# Designing a minibinder against a Klebsiella tyrosine recombinase

Target sequence: MPAIKGKTMTNNADIKKRNFLTQNEIESLLKAADTGLYAARNYCLTLLCFIHGLRASEICRLRISDIDLAARCVYIHRLKKGFSTTHPLLEKEIHALKRWLAIRSSWPQAASEWLFLSRKGNPLSRQQFYQIIASSGDLADYRWRSTHTCCVTPVALRWPIWGSIPV

Starting binder: DDDDDPELSDEQMSYIPRLLFELQAQRFLEMLEKADGEEREEIWKFFQQMYAAFWEELQEDLED

The predicted pose of the binder on its target:
Amino acid sequence: MPAIKGKTMTNNADIKKRNFLTQNEIESLLKAADTGLYAARNYCLTLLCFIHGLRASEICRLRISDIDLAARCVYIHRLKKGFSTTHPLLEKEIHALKRWLAIRSSWPQAASEWLFLSRKGNPLSRQQFYQIIASSGDLADYRWRSTHTCCVTPVALRWPIWGSIPV
Amino acid sequence: DDDDDPELSDEQMSYIPRLLFELQAQRFLEMLEKADGEEREEIWKFFQQMYAAFWEELQEDLED
Repeated sequence: MPAIKGKTMTNNADIKKRNFLTQNEIESLLKAADTGLYAARNYCLTLLCFIHGLRASEICRLRISDIDLAARCVYIHRLKKGFSTTHPLLEKEIHALKRWLAIRSSWPQAASEWLFLSRKGNPLSRQQFYQIIASSGDLADYRWRSTHTCCVTPVALRWPIWGSIPV
Repeated sequence: DDDDDPELSDEQMSYIPRLLFELQAQRFLEMLEKADGEEREEIWKFFQQMYAAFWEELQEDLED
């Protein structure tokens, strides 16, 4: 059994240092996504992914009708027994969406209901989503195999086990 | 054609989705540390939904 007994709380300075590194990594991925011919799409989908905690399939299944720019919200369809809810959009997300939608209007299959399209106008696939993310990480020199992920994984797995503390 | 771009390798698919999730999770954990009251409860709900969605995708990827 993993020993939680005797675990020392990480001091606040260490926690703040970790938070700063993660924020820099996300900003670097967003900056990398905002490059090249498909910057408007790639930046927008990456931004929505991080702000709303969306998995690949949820990004790929977003519809134009799920976006309400006037009300500044997006409807998130959670699969299976998850609760589908409306999330507020931040100002930077509104700008990214307007930028992408303007460019999207000239893409093949612009009449499609799907928010994110491939270069040929097909609905974006999970594989293509991960290709976009991986390419942004490579361009940002993000070390996908770095020890940073080891630190995050144990914490993330612990929350569901100890998840009686929403406080 | 552009939709004919090479798929991610089996090696990349072994870690890219997990590493992306871990980065997303760390962001939400940082938000939890800064929040209190109803805001903290709301962020916790989002984190639970995100983790459940990731777990479902992981199980689907393991099935043949």

All structures and binding changes here are computed from predicted interfaces, not measured.

## The two helical faces

Q: What do Met13Ser and Asp61Glu, one in each binder helix, do?

A: They are predicted to weaken binding sharply, leaving no reliable pose. Met13 rests against target Tyr130, while Asp61 only grazes target Arg126. Serine may be too small to cover the ring, but the two effects cannot be separated.

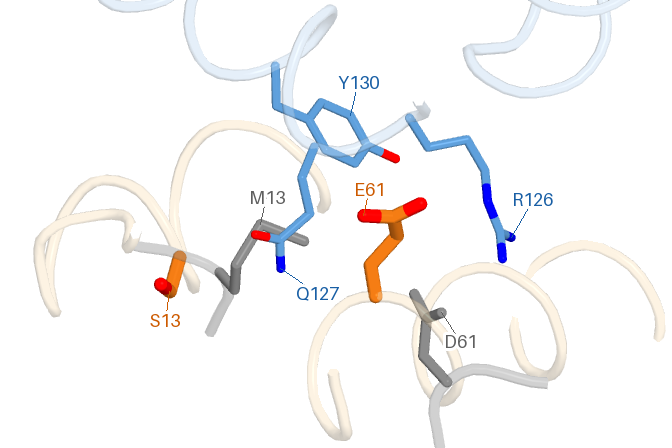
Met13Ser and Asp61Glu near target Arg126, Gln127 and Tyr130, with old side chains gray, new ones orange and target residues blue. Here and below, any dashes link polar atoms that lie close in one sampled model; the discussion ignores those that don't recur across predictions.

Q: How do Glu11Asp, Leu23Asn, Leu32Ile and Glu33Lys fare in the first helix?

A: Predicted affinity falls steeply, and the binder's placement is uncertain. Glu11 pairs with target Arg145, and Leu23 sits against target Ile26 and Phe50. A small polar asparagine probably suits that greasy patch poorly.

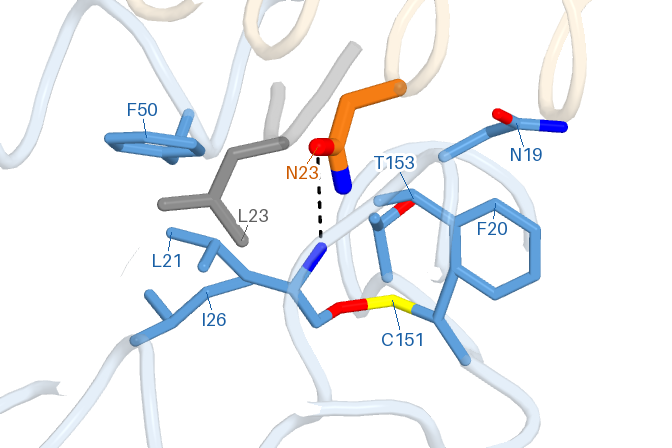
Leu23Asn near target Leu21, Ile26 and Phe50.

Q: What about Arg27Ser and Met31Gln, on the same helix?

A: This variant comes out ahead in the prediction and becomes the best design so far. Serine gives up arginine's contact with target Ile26 and hydrogen bond to the target Phe50 backbone. Neither residue at binder position 31 makes lasting contact, so the contacts leave the gain unexplained.

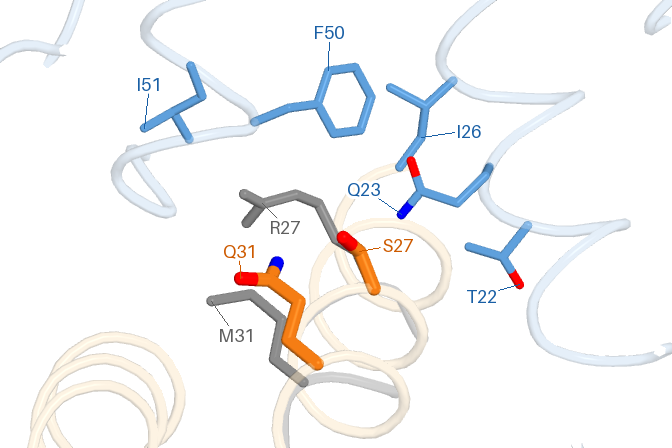
Arg27Ser and Met31Gln near target Thr22, Ile26 and Phe50.

Q: What follows from Glu11Arg, Glu22Ala and Leu23Pro?

A: They are predicted to impair binding. In a different pose, Arg11 lies near the like charge of target Arg143, and Ala22 meets target Leu21 instead of Val152. Pro23 retains leucine's partners but may distort the first helix.

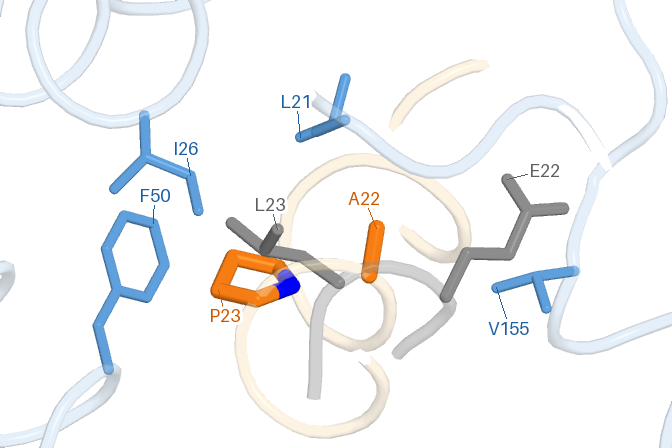
Leu23Pro and Glu22Ala near target Leu21, Ile26 and Phe50, with the old binder overlaid on the new pose.

Q: How does a variant with Arg18His, Phe28Tyr and Ala53Gly compare?

A: It is expected to be a much weaker binder, with no dependable pose. Phe28 lies on target Gly53, where an added hydroxyl may not fit. Ala53 contacts target Arg55, and glycine could loosen the second helix there.

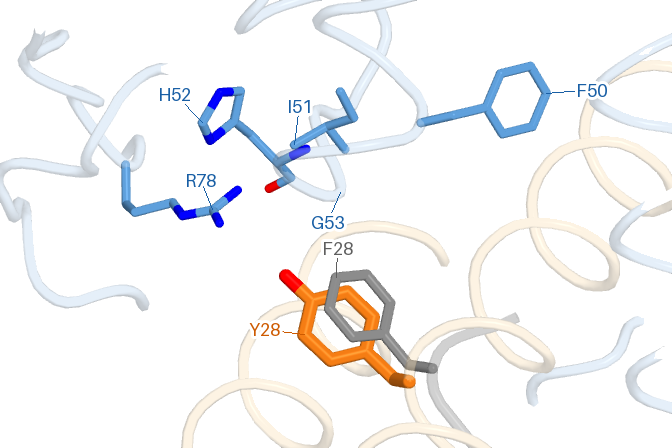
Phe28Tyr near target His52, Gly53 and Arg78.

Q: What does Gln49Tyr do alone in the second helix?

A: Predicted affinity falls. Glutamine hardly reaches the target, whereas tyrosine hydrogen-bonds to target Glu58 and Arg78. Far away, however, binder Asp2 loses its salt bridge to target Arg41, which may outweigh the new bonds.

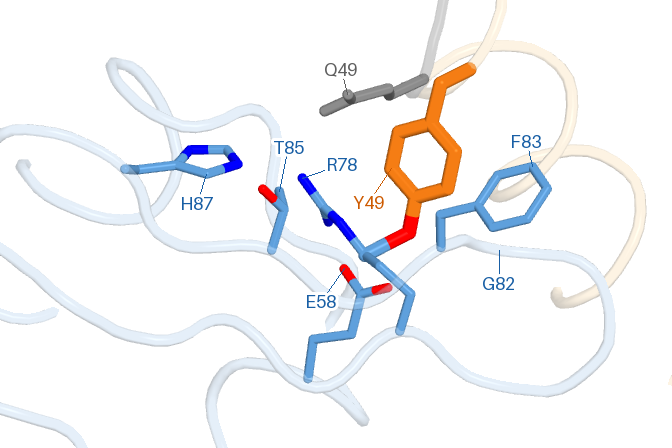
Gln49Tyr near target Glu58, Arg78 and Gly82.

Q: And Leu23Thr with Phe46Tyr?

A: The pair comes out behind in the prediction. Thr23 keeps leucine's partners and adds a hydrogen bond to the target Leu21 backbone. Tyr46 hydrogen-bonds to target Arg78 and His87, where phenylalanine simply leaned on His87. The pose moves, and lost contacts at binder Asp2, Leu8 and Leu20 may offset these additions.

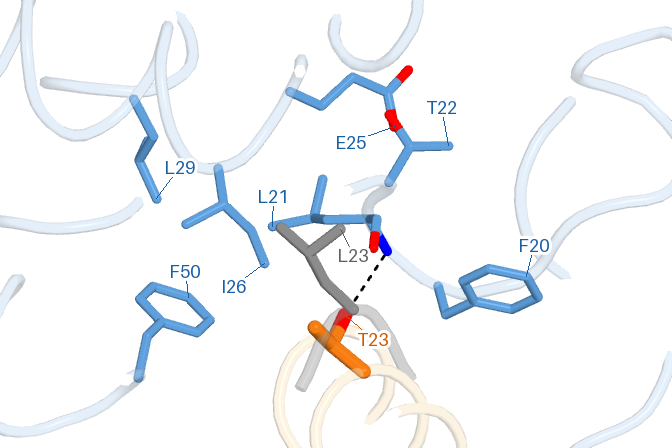
Leu23Thr near target Leu21, Ile26 and Phe50.

## The N-terminal loop and the Phe50 patch

Q: What happens with Asp2Glu in the loop, plus Ile16Gln, Ala53Leu and Glu57Lys in the helices?

A: Binding is predicted to weaken greatly, and no convincing pose emerges. Asp2 pairs with target Arg41, and Glu57 with target Arg55. Lysine would turn the latter attraction into repulsion, one plausible cause among several.

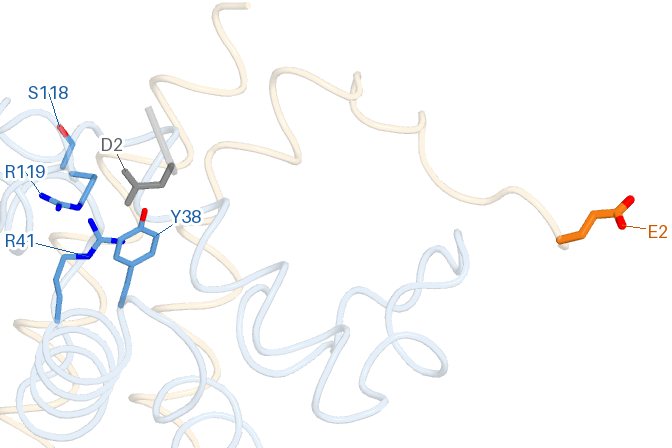
Asp2Glu near target Tyr38, Arg41 and Arg119, with the variant overlaid on the earlier pose.

Q: How do Leu23Arg and Gln48Glu, one per helix, compare?

A: Predicted affinity is about unchanged, so neither is kept. Arg23 trades target Ile26 for Tyr142 and still touches Phe50, its long stem perhaps standing in for leucine. Binder position 48 stays peripheral.

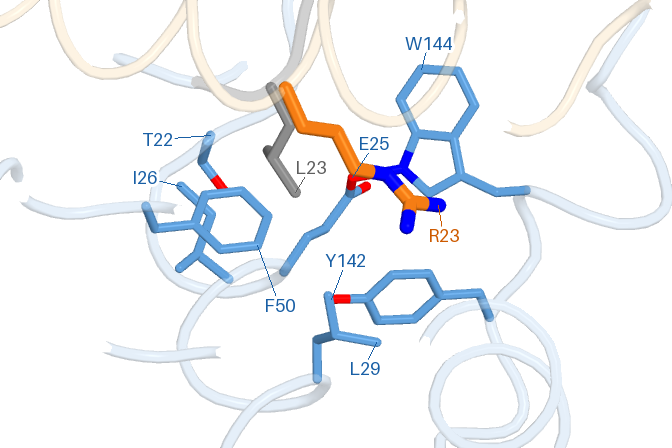
Leu23Arg near target Ile26, Phe50 and Tyr142.

Q: What does Asp3Phe do in the loop?

A: It is predicted to strengthen binding and is carried forward. Aspartate hydrogen-bonds to target Ser118, Lys120 and Gln128. Phenylalanine instead nestles among target Arg41, Ser118, Leu124, Gln128, Gln131 and Ile132. Burying this partly nonpolar surface apparently outweighs the lost bonds.

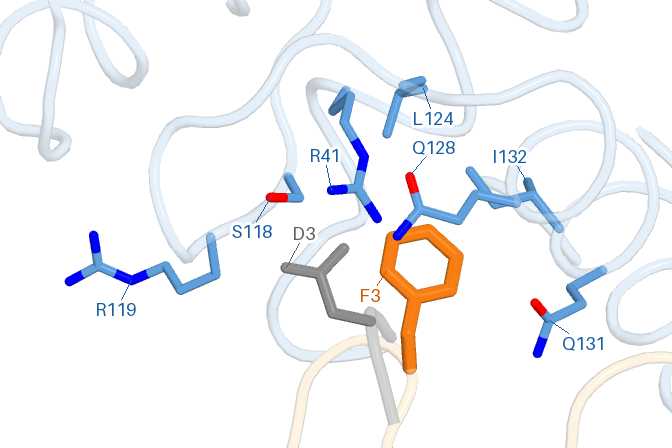
Asp3Phe near target Ser118, Leu124, Gln128 and Ile132.

Q: What about Leu23Phe with the second helix's Gln49Glu and Glu56Gln?

A: Predicted affinity rises, making this the best design so far. Phe23 leaves target Ile26 to join the rings of Phe50, Tyr142 and Trp144. Glu49 turns a hydrogen bond with target Arg78 into a salt bridge, while Gln56 swaps a salt bridge with target Lys80 for a backbone hydrogen bond. Aromatic packing and charge pairing could both contribute.

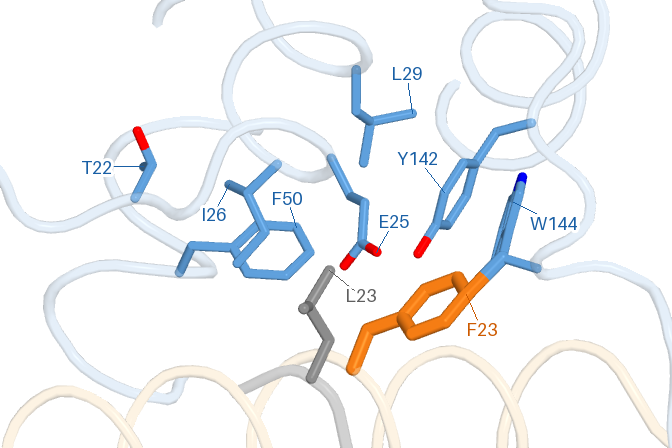
Leu23Phe near target Phe50, Tyr142 and Trp144.

## The surface around Gly53 and His87

Q: How do Gln26Ala, Phe46His and Ala52Glu fare?

A: They come out far behind in the prediction. The binder sits differently: Ala26 meets target Ile26, and His46 only brushes target Arg78, losing phenylalanine's contact with target His87. Glu52 finds no partner. Which substitution drives the move is unclear.

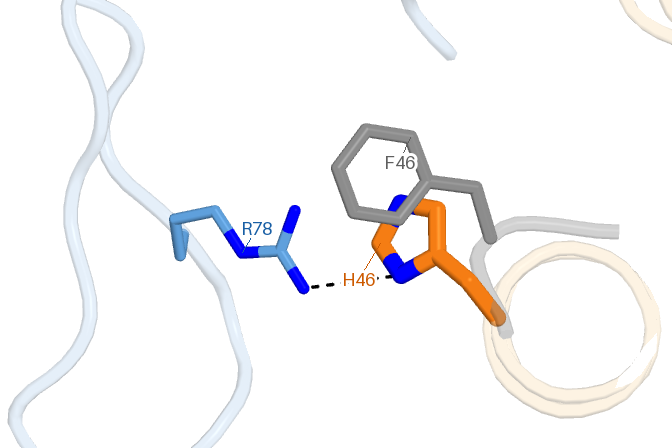
Phe46His near target Arg78, with the old binder overlaid on the new pose.

Q: What results from Arg18Ser, Glu42Ala and Met50His?

A: They are predicted to impair binding severely. Ser18 stays off the target, Ala42 loses glutamate's contact with target Pro88, and His50 meets target Arg55 rather than Gly53. Its rigid ring may fit poorly there, as the pose shifts and the binder's loop sheds contacts.

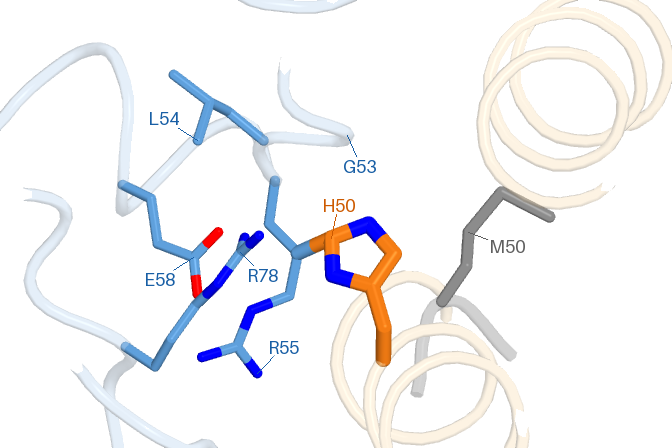
Met50His near target Gly53, Arg55 and Glu58.

Q: And Ile16Leu, Pro17Ala, Phe46His and Met50Ala together?

A: This variant is expected to be a stronger binder, and all four are kept. In a shifted pose, Leu16 lies against target Tyr130 and Ala134, which isoleucine only skimmed. Ala17, His46 and Ala50 keep contact with target Tyr130, His87 and Gly53, respectively. Closer packing may help, though no substitution is isolated. Phe46His evidently does not explain its earlier variant's decline by itself.

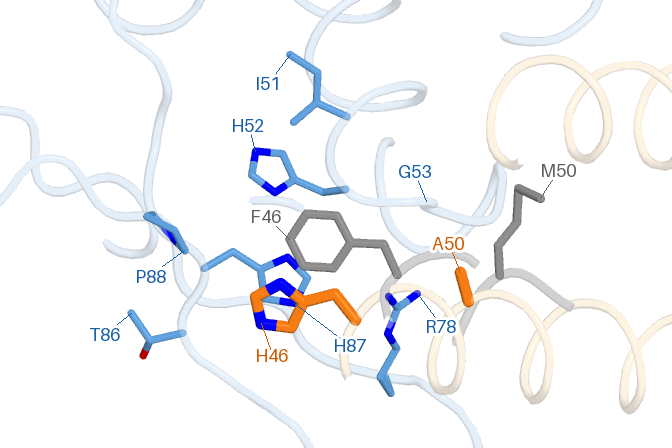
Phe46His and Met50Ala near target Gly53 and His87.

## The first helix near Trp144 and Trp159

Q: What does Leu19Met do?

A: Predicted binding holds about level, and leucine stays. Both side chains rest on target Trp144, suggesting that either supplies enough nonpolar surface.

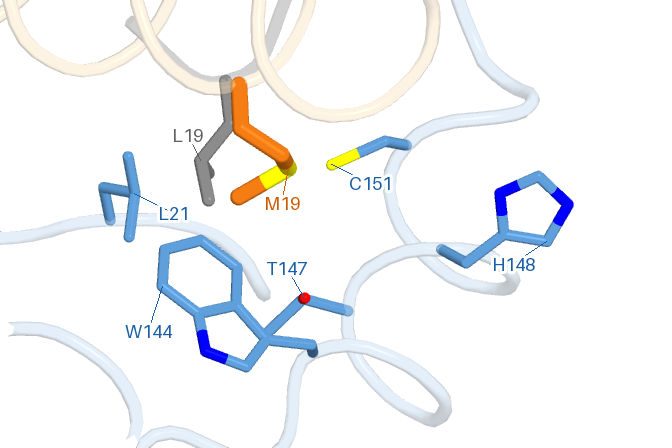
Leu19Met near target Trp144 and His148.

Q: What about Phe21Tyr?

A: Predicted affinity drops sharply. Phenylalanine only grazes target Arg55 and Val155, while tyrosine reaches target Trp159. Accommodating the hydroxyl seems to displace the binder, whose Phe3 loses target Leu124 and whose Phe28 loses target His52.

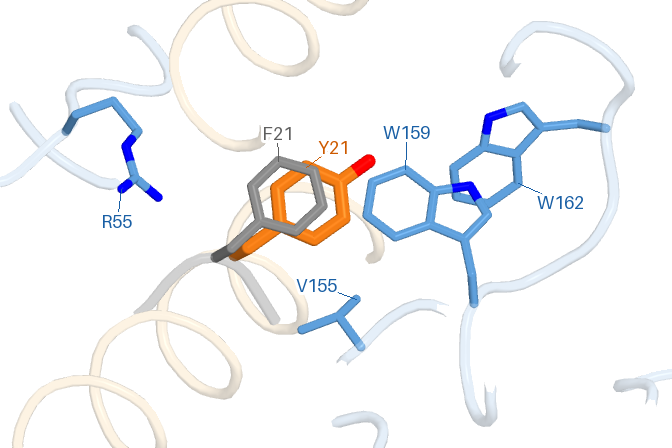
Phe21Tyr near target Arg55, Val155 and Trp159.

Q: How do Tyr15Ser and Glu30Ser compare?

A: They are predicted to weaken binding considerably. Ser15 loses tyrosine's contact with target His148, while Ser30 gains one with target Asn19. The pose slips and binder Ser27 loses its bond to the target Phe50 backbone, perhaps because the tyrosine ring steadied the helix.

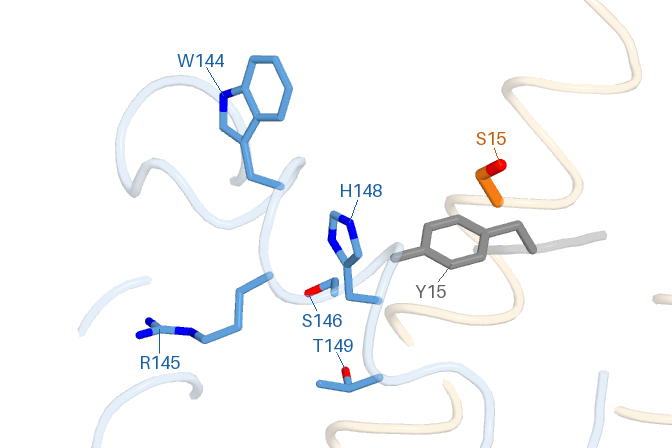
Tyr15Ser near target Trp144 and His148.

## What this target wants

The best design overall carries Asp3Phe, Ile16Leu, Pro17Ala, Leu23Phe, Arg27Ser, Met31Gln, Phe46His, Gln49Glu, Met50Ala and Glu56Gln. It has a confidently modelled interface and is predicted to bind far more strongly than the starting binder.

Its sequence: DDFDDPELSDEQMSYLARLLFEFQAQSFLEQLEKADGEEREEIWKHFQEAYAAFWQELQEDLED

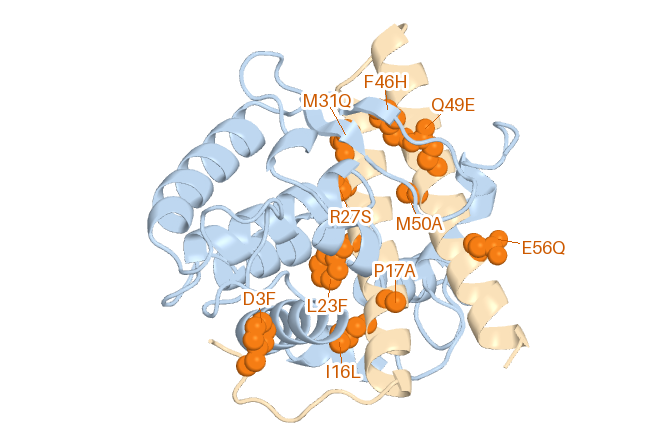
The final complex, with the target pale blue, the binder pale orange and substituted side chains as orange spheres.

The predictions favor an aromatic ring at binder position 3, against target Leu124 and Ile132, the only gain traced to a single substitution. They also favor nonpolar side chains along the binder's loop and first helix: Leu8, Met13, Leu16 and Ala17 around target Tyr130, leucine or methionine at 19 on target Trp144, and Leu20 and Phe23 on target Phe50. Binder Tyr15 covers target His148, while binder Phe28 and Ala50 cover target Gly53.

Around this core, the favored design has Gln24, Ser27 and Gln31 hydrogen-bonding to the target backbone. Its acidic Asp2, Glu57 and Glu60 pair with target Arg41, Arg55 and Lys80, respectively.

The predictions argue against tyrosine at binder positions 21 and 49. Less firmly, since these came in groups, they disfavor serine at 13 or 15, small polar residues or proline at 23, replacing Ala53, and positive charge facing target arginines. They also suggest caution over new hydrogen bonds that come at the cost of contacts elsewhere.